Substitutions in an antibody Fv directed at a phage tail assembly protein

The phage tail assembly protein studied here mixes many charged side chains with nonpolar ones along its helices. A binder must fit that surface while compensating for the water it strips from polar groups. All structures and binding effects described here come from computation, and none is measured.

Target sequence: MDTVTVKLNYPTAFDGVVRDSLTLRRPKVRDMRAAQKVAAGDEDGQELALFAALAEVAPSDLEGMDLDDYHRLQDAYFRFRTPRKDQPADAQKAGEAPADRASDVAA

Starting antibody Fv: VH: QVQLVQSGAEVKKPGSSVKVSCKASGGDFERLNISWVRQAPGQGLEYLGYIGLMFGDIRYNQKFKGRVTITADKSTSTAYMELSSLRSEDTAVYYCARIDSSKFSWDRKAYWGQGTMVTVSS VL: DVVMTQSPLSLPVTLGQPASISCRSSQSLVRSNGDTELYWFQQRPGQSPRRLIYKVSNRDSGVPDRFSGSGSGTDFTLKISRVEAEDVGVYYCMQVLALPFTFGQGTKLEIK

In silico complex, binder last:
């Protein structure tokens, strides 16, 4: 089963264990449907539920991540969803964020 | 900056259909929930439904029971709302919008299209 | 459907004076994660709505600090500490907890 691993710049505790990386498995239909149910109409809740299921961690532990690491996780997931035939050969550099975007942390 | 640009005004006869487009630019279309809201002249706002691009979920207000179809084309960053079996009471301005905000996203902003006037008259 | 009830529906205000708009929902808007899914929108004459406040009390970027939101459960308030001419328009509360999402009737704010 294919996975993607994201290196954390700010190590975070998952189930009481500090980790410097997080690994996601490929989403299955049941994962998407479960995320939709838990938080219908709630973007953050749906995403947390999905990522928690794919990483096999508690959603509350994901909330403990540094926001920059969380954005890198989002970007890695989006790249991971791209079908393999459409990925460049070096797409395995999972965990590197795209070029800088304006921060929205002020909210 | 994300912008939502809608198709132009339409005049329709009762019983026909209308399809309004909503093109997103300047952002991550694939991470958006795009909502559709309408406003009859001099009236309040009424929610029609949404399409969530990240999860592919589509939800409708049951009041419209099968008359509304919401779709999207990721290759053109465009969402569509089609309303069928038009009646005179469907005369309204139709908006596409990103209403809810992510606490965790790059972009915490809400966006509204400019609106599309749909007039249904005999 | 969750019913959202605003009061007053018409709010004439003297320039520079405070304004307060009430919104009541027919059921609690609190999600199991503790978030409360109540939003406030402003619609100036001839314009699209814009969001002022999300999740009860969080101002959007660019919204003046004279706007504030408060409340809990089913009872919510939007306050404007000093009304300015640019504040003329219709204000809507909206719940984003239960489908279909619903708006209050709107409160028309005018300068008298």
């Amino acid at each position: 089963m294919d996975t993607v691993t994201v290196k954390l710049n700010y190590p975070t505790a998952f189930d009481g264990v500090v980790r410097d990386s997080l690994t996601l498995r490929r989403p299955k239909v049941r994962d998407m449907r479960a995320a939709q149910k838990v938080a219908a109409g709630d973007e953050d809740g749906q995403e947390l539920a999905l990522f928690a299921a794919l990483a096999e961690v508690a959603p509350s532990d994901l909330e403990g991540m540094d926001l920059d690491d969380y954005h890198r996780l989002q970007d890695a997931y989006f790249r991971f969803r791209t079908p393999r035939k459409d990925q460049p050969a070096d797409a395995q550099k999972a965990g590197e964020a795209p070029a800088d975007r304006a921060s929205d942390v002020a909210a | 900056q994300v912008q939502l640009v809608q198709s132009g005004a339409e005049v329709k006869k009762p019983g026909s259909s209308v399809k309004v487009s909503c093109k997103a630019s300047g952002g991550d279309f694939e991470r958006l929930n795009i909502s559709w809201v309408r406003q009859a002249p001099g009236q309040g706002l009424e929610y029609l439904g949404y399409i969530g691009l990240m999860f592919g979920d589509i939800r409708y207000n049951q009041k419209f029971k099968g008359r509304v179809t919401i779709t999207a084309d990721k290759s053109t960053s465009t969402a569509y709302m089609e309303l069928s079996s038009l009646r005179s009471e469907d005369t309204a301005v139709y908006y596409c919008a990103r209403i809810d905000s992510s606490k965790f996203s790059w972009d915490r902003k809400a966006y509204w299209g400019q609106g599309t006037m749909v007039t249904v008259s005999s | 459907d969750v019913v959202m009830t605003q009061s007053p529906l018409s709010l004439p205000v003297t320039l520079g004076q405070p304004a307060s708009i009430s919104c009541r929902s027919s059921q609690s808007l609190v999600r199991s994660n503790g978030d409360t899914e109540l939003y406030w929108f402003q619609q100036r004459p001839g314009q699209s709505p814009r969001r002022l406040i999300y999740k009860v009390s969080n101002r959007d970027s660019g919204v003046p600090d004279r706007f504030s939101g408060s409340g809990s459960g089913t009872d919510f308030t939007l306050k404007i500490s000093r009304v300015e001419a640019e504040d003329v328009g219709v204000y809507y509360c909206m719940q984003v907890l239960a489908l279909p999402f619903t708006f209050g009737q709107g409160t028309k704010l005018e300068i008298k």

The prefixes H: and L: mark the binder's heavy and light chains, each numbered sequentially, and unprefixed residues belong to the target. Each mutant is compared with the parent sequence, the best design up to that point.

The first mutant has arginine in place of H:Asp107 in CDR-H3. The starting design has no reliable pose, so the aspartate's contacts are unknown. The predicted binding verdict is neutral, and aspartate stays. The mutant's placement is also uncertain.

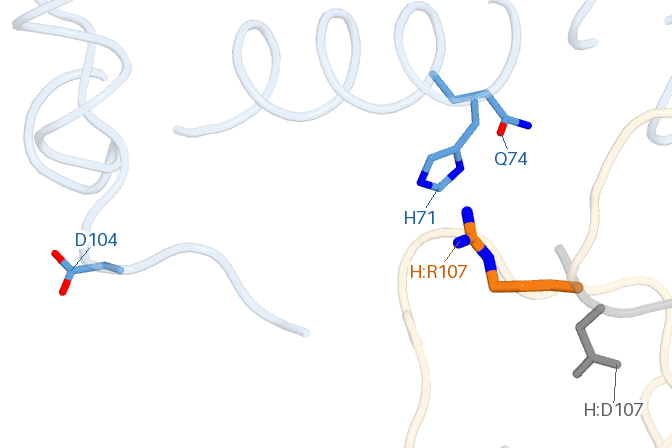
Arginine (orange) in place of H:Asp107 (gray), with target His71, Gln74 and Asp104 (blue). These views use one predicted model apiece and draw its polar contacts as dashes; only those that persist from model to model count as bonds in the text.

Arginine in place of H:Ser102 alters another CDR-H3 residue with undefined contacts. The computed result is poorer binding, so serine is retained. No dependable pose emerges to explain the loss.

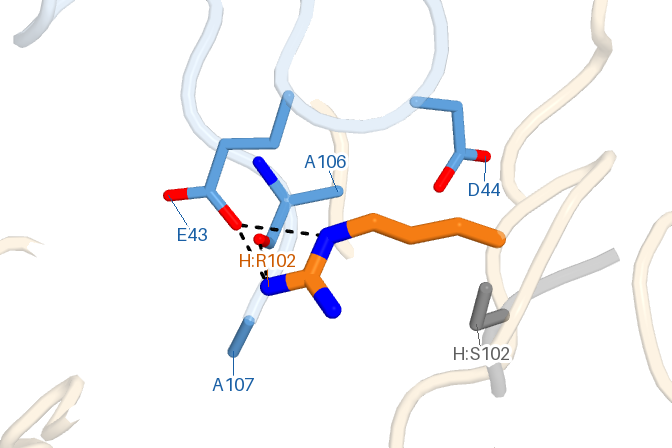
Arginine in place of H:Ser102, old binder overlaid on the new pose, with target Glu43 and Asp44.

Aspartate in place of H:Asn33 changes a CDR-H1 residue whose partners are likewise unknown. The prediction classes this mutant as affinity-lowering, and it is set aside. Its structure is too uncertain to suggest a cause.

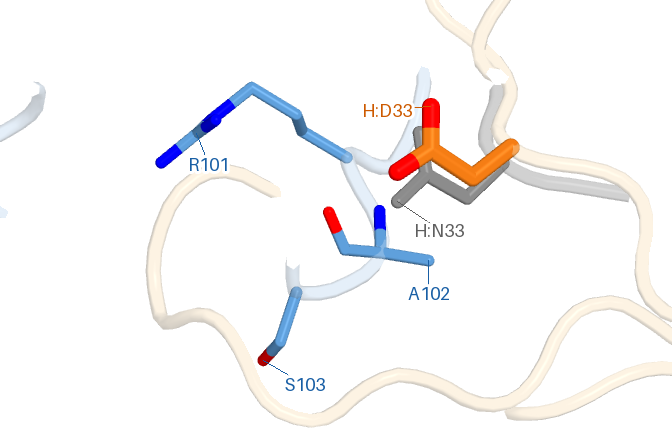
Aspartate in place of H:Asn33, binders overlaid, with target Arg101, Ala102 and Ser103.

Aspartate in place of H:Gly56 adds a side chain in CDR-H2, where the glycine has no assignable contacts. The substitution is expected to improve binding and enters the parent sequence. The complex now has a credible pose, in which H:Asp56 forms a salt bridge with Arg81 and a backbone hydrogen bond to Gln36. Giving Arg81 a partner probably helps anchor the loop.

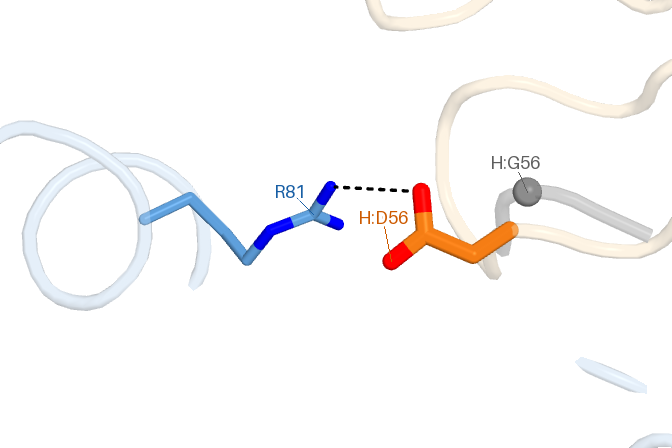
Aspartate in place of H:Gly56, with target Arg81.

Serine in place of H:Asp100 removes a CDR-H3 carboxylate lying close to that of Glu43. Modelled binding is stronger than the parent's, and serine is carried forward. It hydrogen-bonds to Glu43, and H:Arg59 gains a bond to the Val38 backbone, although H:Arg98 loses its salt bridge with Glu43. Relief of charge repulsion is the likely benefit.

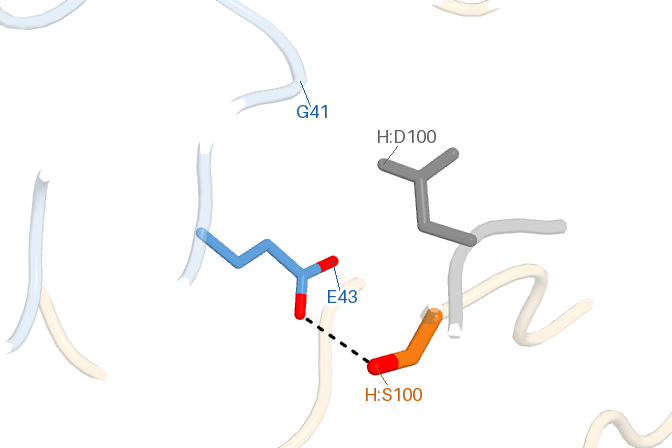
Serine in place of H:Asp100, with target Gly41 and Glu43.

Asparagine in place of H:Ser100 exchanges the hydroxyl bonded to Glu43 for an amide. The prediction shows no real gain or loss, and serine stays. Asparagine only grazes Gly41 and Glu43, which suggests that avoiding negative charge here matters more than the hydrogen bond.

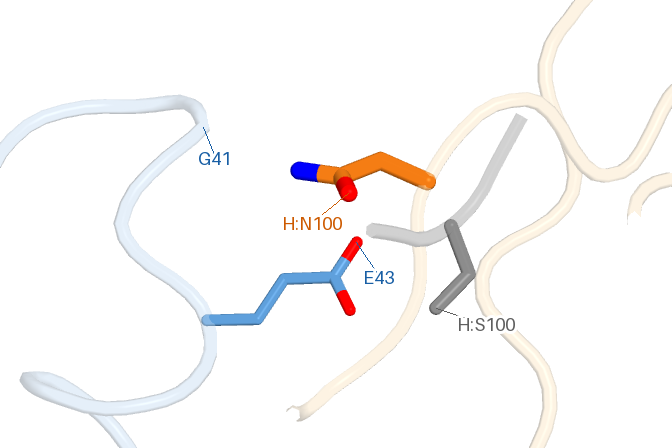
Asparagine in place of H:Ser100, binders overlaid, with target Gly41 and Glu43.

Lysine in place of H:Asp56 reverses the charge paired with Arg81. The computed verdict is unfavorable, so aspartate remains. The backbone bond to Gln36 survives, but the salt bridge disappears, and H:Tyr50 and L:Phe101 lose contact with Ala40. A cation is presumably a poor neighbor for Arg81.

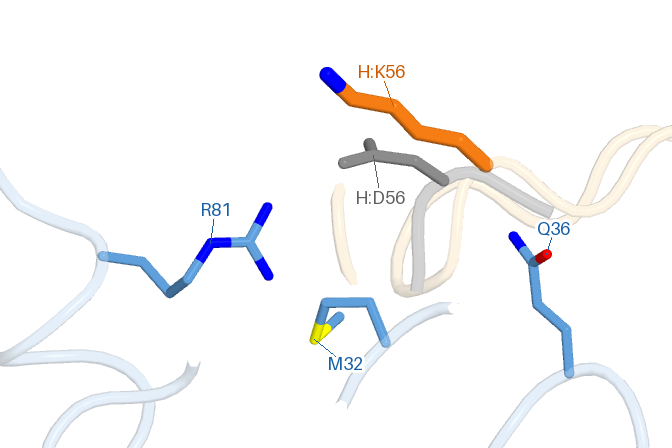
Lysine in place of H:Asp56, with target Met32, Gln36 and Arg81.

Leucine in place of H:Phe55 removes a CDR-H2 ring that rests against Met32, Gln46, Glu47 and Leu50. The result is greatly improved predicted binding, and this mutant becomes the parent sequence. Leucine keeps those contacts except Glu47 and retains a backbone bond to Gln36. The pose shifts, bringing L:Leu99 against Gly41 and separating H:Asn33 from Glu43. A smaller aliphatic group probably seats better between the target helices.

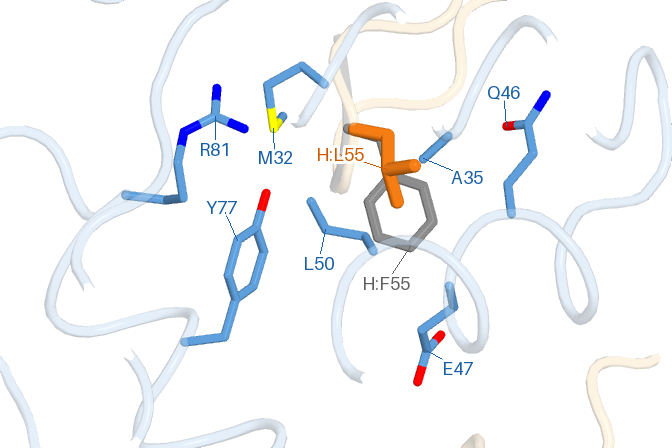
Leucine in place of H:Phe55, binders overlaid, with target Met32, Gln46, Glu47 and Leu50.

Arginine in place of H:Trp106 replaces a CDR-H3 indole that lies against His71 and hydrogen-bonds to it. The mutant is predicted to be affinity-preserving, and tryptophan stays. Arginine still touches His71 and forms a salt bridge with Asp75, which may offset the lost hydrogen bond.

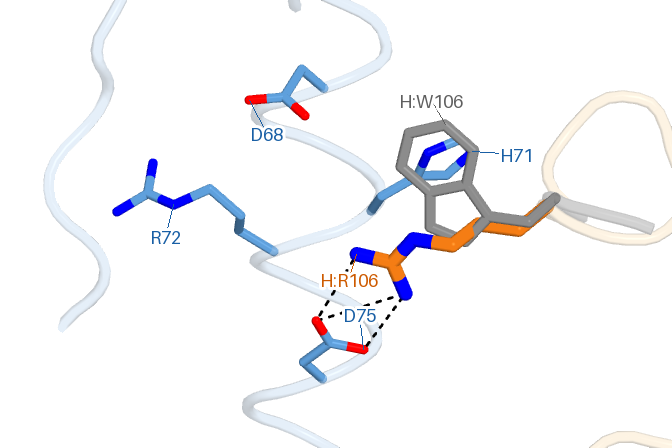
Arginine in place of H:Trp106, with target His71 and Asp75.

Tyrosine in place of H:Ser102 enlarges a residue that now hydrogen-bonds to Asp44. The substitution is expected to weaken binding greatly and is rejected. Tyrosine contacts Glu43 and Glu47 and bonds to Glu47 and Gln74, but the Asp44 bond is lost, the binder moves, and H:Phe104 leaves Glu47. Together with the arginine mutant, this suggests that the position suits a small side chain.

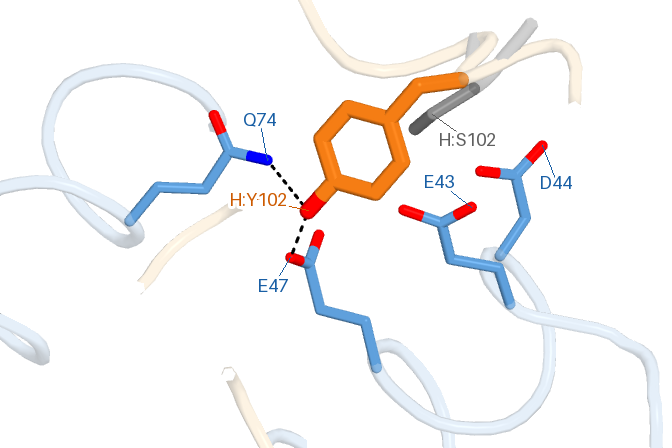
Tyrosine in place of H:Ser102, with target Glu43, Asp44, Glu47 and Gln74.

Leucine in place of L:Arg31 alters a CDR-L1 residue that forms a salt bridge with Asp42 and a hydrogen bond to the Gly41 backbone. Computed binding is far weaker than the parent's, so arginine is kept. Leucine touches Asp42 but makes neither polar interaction, and in the shifted pose H:Asp56 loses its bond to Gln36. Loss of the charge pair is the likely cause.

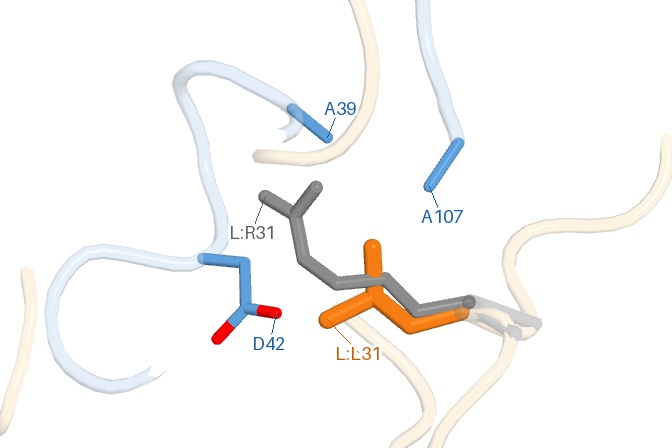
Leucine in place of L:Arg31, binders overlaid, with target Ala39 and Asp42.

Tryptophan in place of L:Arg31 offers Asp42 and Gly41 a neutral aromatic hydrogen-bond donor. The mutant is dropped, with far poorer predicted binding. The indole lies against Ala39 and Asp42 and bonds to the latter, while the binder shifts and H:Met54 loses its backbone bond to Tyr77. A neutral hydrogen bond apparently cannot replace the salt bridge.

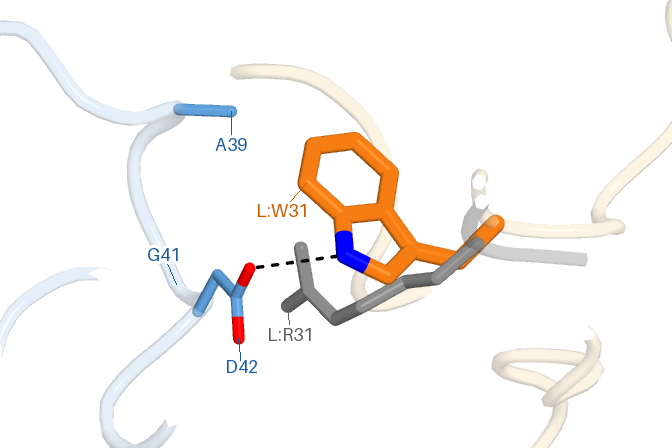
Tryptophan in place of L:Arg31, with target Ala39, Gly41 and Asp42.

Tyrosine in place of H:Leu55 puts a phenol where leucine meets Met32, Gln46 and Leu50. The modelled verdict is strongly unfavorable, and leucine stays. Tyrosine gains a hydrogen bond to Gln46 but loses Met32. Elsewhere, H:Phe104 loses its backbone bond to Gln74 and L:Arg31 its salt bridge with Asp42. As with phenylalanine, the ring seems to fit this space poorly.

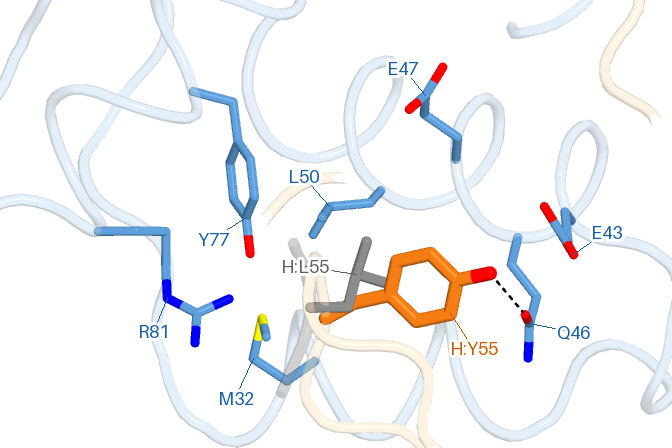
Tyrosine in place of H:Leu55, with target Met32, Gln46 and Leu50.

Tyrosine in place of H:Trp106 sets a smaller ring at the His71 contact. Predicted binding is essentially unaffected, and the parent sequence stands. Tyrosine stays against His71 but directs its hydrogen bond to Asp75. The position appears to accept various large side chains with a polar group.

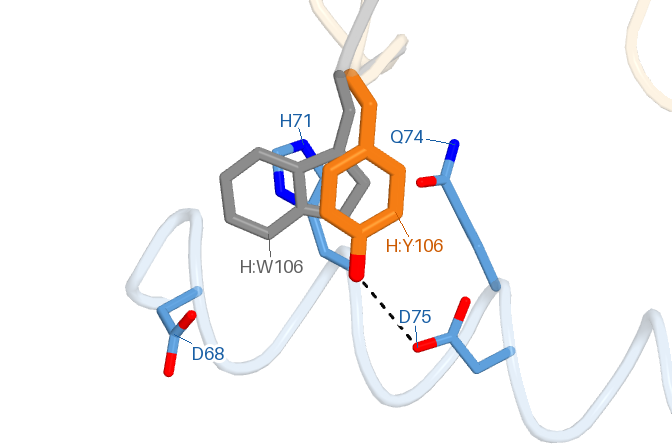
Tyrosine in place of H:Trp106, with target His71 and Asp75.

Tryptophan in place of H:Met54 changes a CDR-H2 side chain nestled among Glu47, Phe51, Tyr77 and Phe78. The mutant is computed to be affinity-lowering and is not retained. The indole bonds to Glu47 and reaches Gln74 but loses Phe51, and the altered pose draws H:Leu55 off Leu50. Flexible methionine probably conforms better to this aromatic cluster.

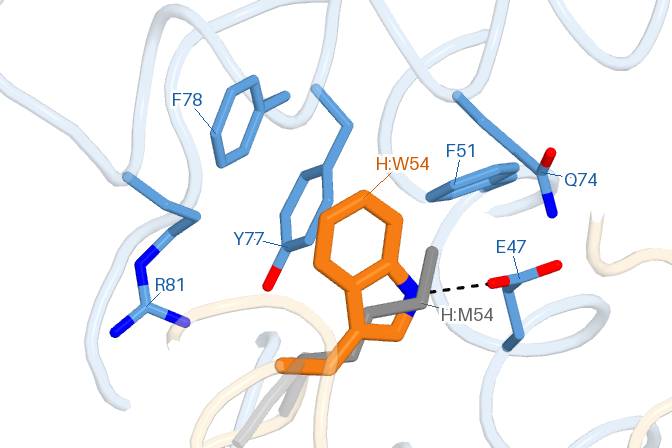
Tryptophan in place of H:Met54, with target Glu47, Phe51, Tyr77 and Phe78.

Lysine in place of L:Arg31 exchanges the guanidinium side chain engaging Asp42 and Gly41 for an amine. It is expected to leave binding about as it is, and arginine stays. Lysine keeps the Asp42 salt bridge without the Gly41 bond, supporting positive charge as the main requirement.

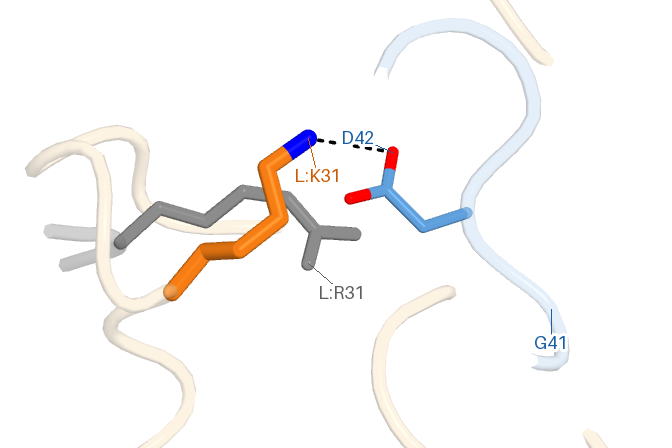
Lysine in place of L:Arg31, with target Gly41 and Asp42.

Tyrosine in place of H:Asp56 replaces the carboxylate paired with Arg81. Modelled binding is on par with that of the parent sequence, which is kept. Tyrosine hydrogen-bonds to Arg81 and lies against it and Ala102. Meanwhile, H:Glu30 gains a salt bridge with Arg81, and the like charge of framework H:Lys74 is no longer close to it. These changes plausibly compensate for the lost aspartate.

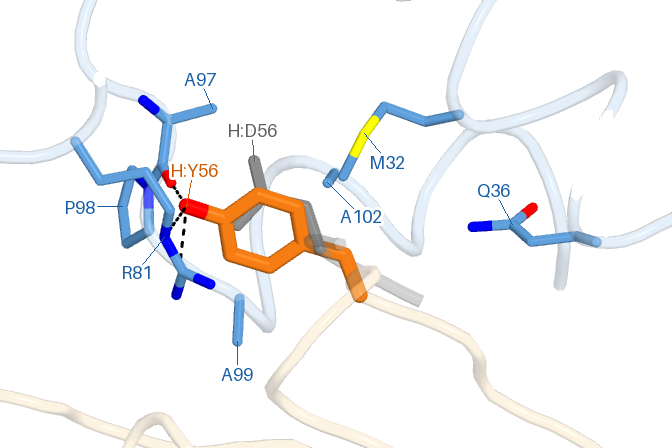
Tyrosine in place of H:Asp56, with target Gln36, Arg81 and Ala102.

The best design overall carries leucine in place of H:Phe55, aspartate in place of H:Gly56 and serine in place of H:Asp100. It is predicted to bind far better than the start, with a confidently modelled interface.

Final sequence: VH: QVQLVQSGAEVKKPGSSVKVSCKASGGDFERLNISWVRQAPGQGLEYLGYIGLMLDDIRYNQKFKGRVTITADKSTSTAYMELSSLRSEDTAVYYCARISSSKFSWDRKAYWGQGTMVTVSS VL: DVVMTQSPLSLPVTLGQPASISCRSSQSLVRSNGDTELYWFQQRPGQSPRRLIYKVSNRDSGVPDRFSGSGSGTDFTLKISRVEAEDVGVYYCMQVLALPFTFGQGTKLEIK

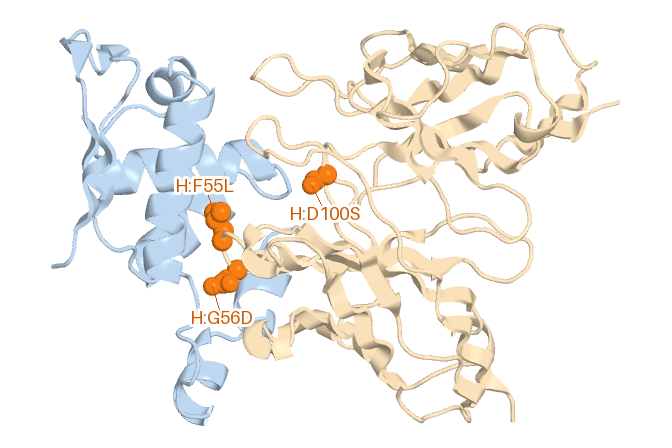
The final complex, with the target pale blue, the binder pale orange and side chains differing from the start as orange spheres.

The predictions favor flexible nonpolar side chains in CDR-H2, with H:Met54 against Phe51, Tyr77 and Phe78, and H:Leu55 against Met32 and Leu50. Beside them, position H:56 needs a partner for Arg81, either aspartate or tyrosine. Along the acidic stretch from Asp42 to Asp44, they favor a cation at L:31, a neutral polar residue at H:100 and a small hydrogen-bonding residue at H:102. H:Phe104 extends the modelled interface to Leu48 and Tyr70, while H:106 accepts tryptophan, tyrosine or arginine against His71.

The predictions disfavor aromatic rings at H:55, tryptophan at H:54, bulk at H:102, positive charge at H:56, negative charge at H:100 and loss of the charge at L:31. New hydrogen bonds from a larger side chain do not appear to pay for disturbing the surrounding fit.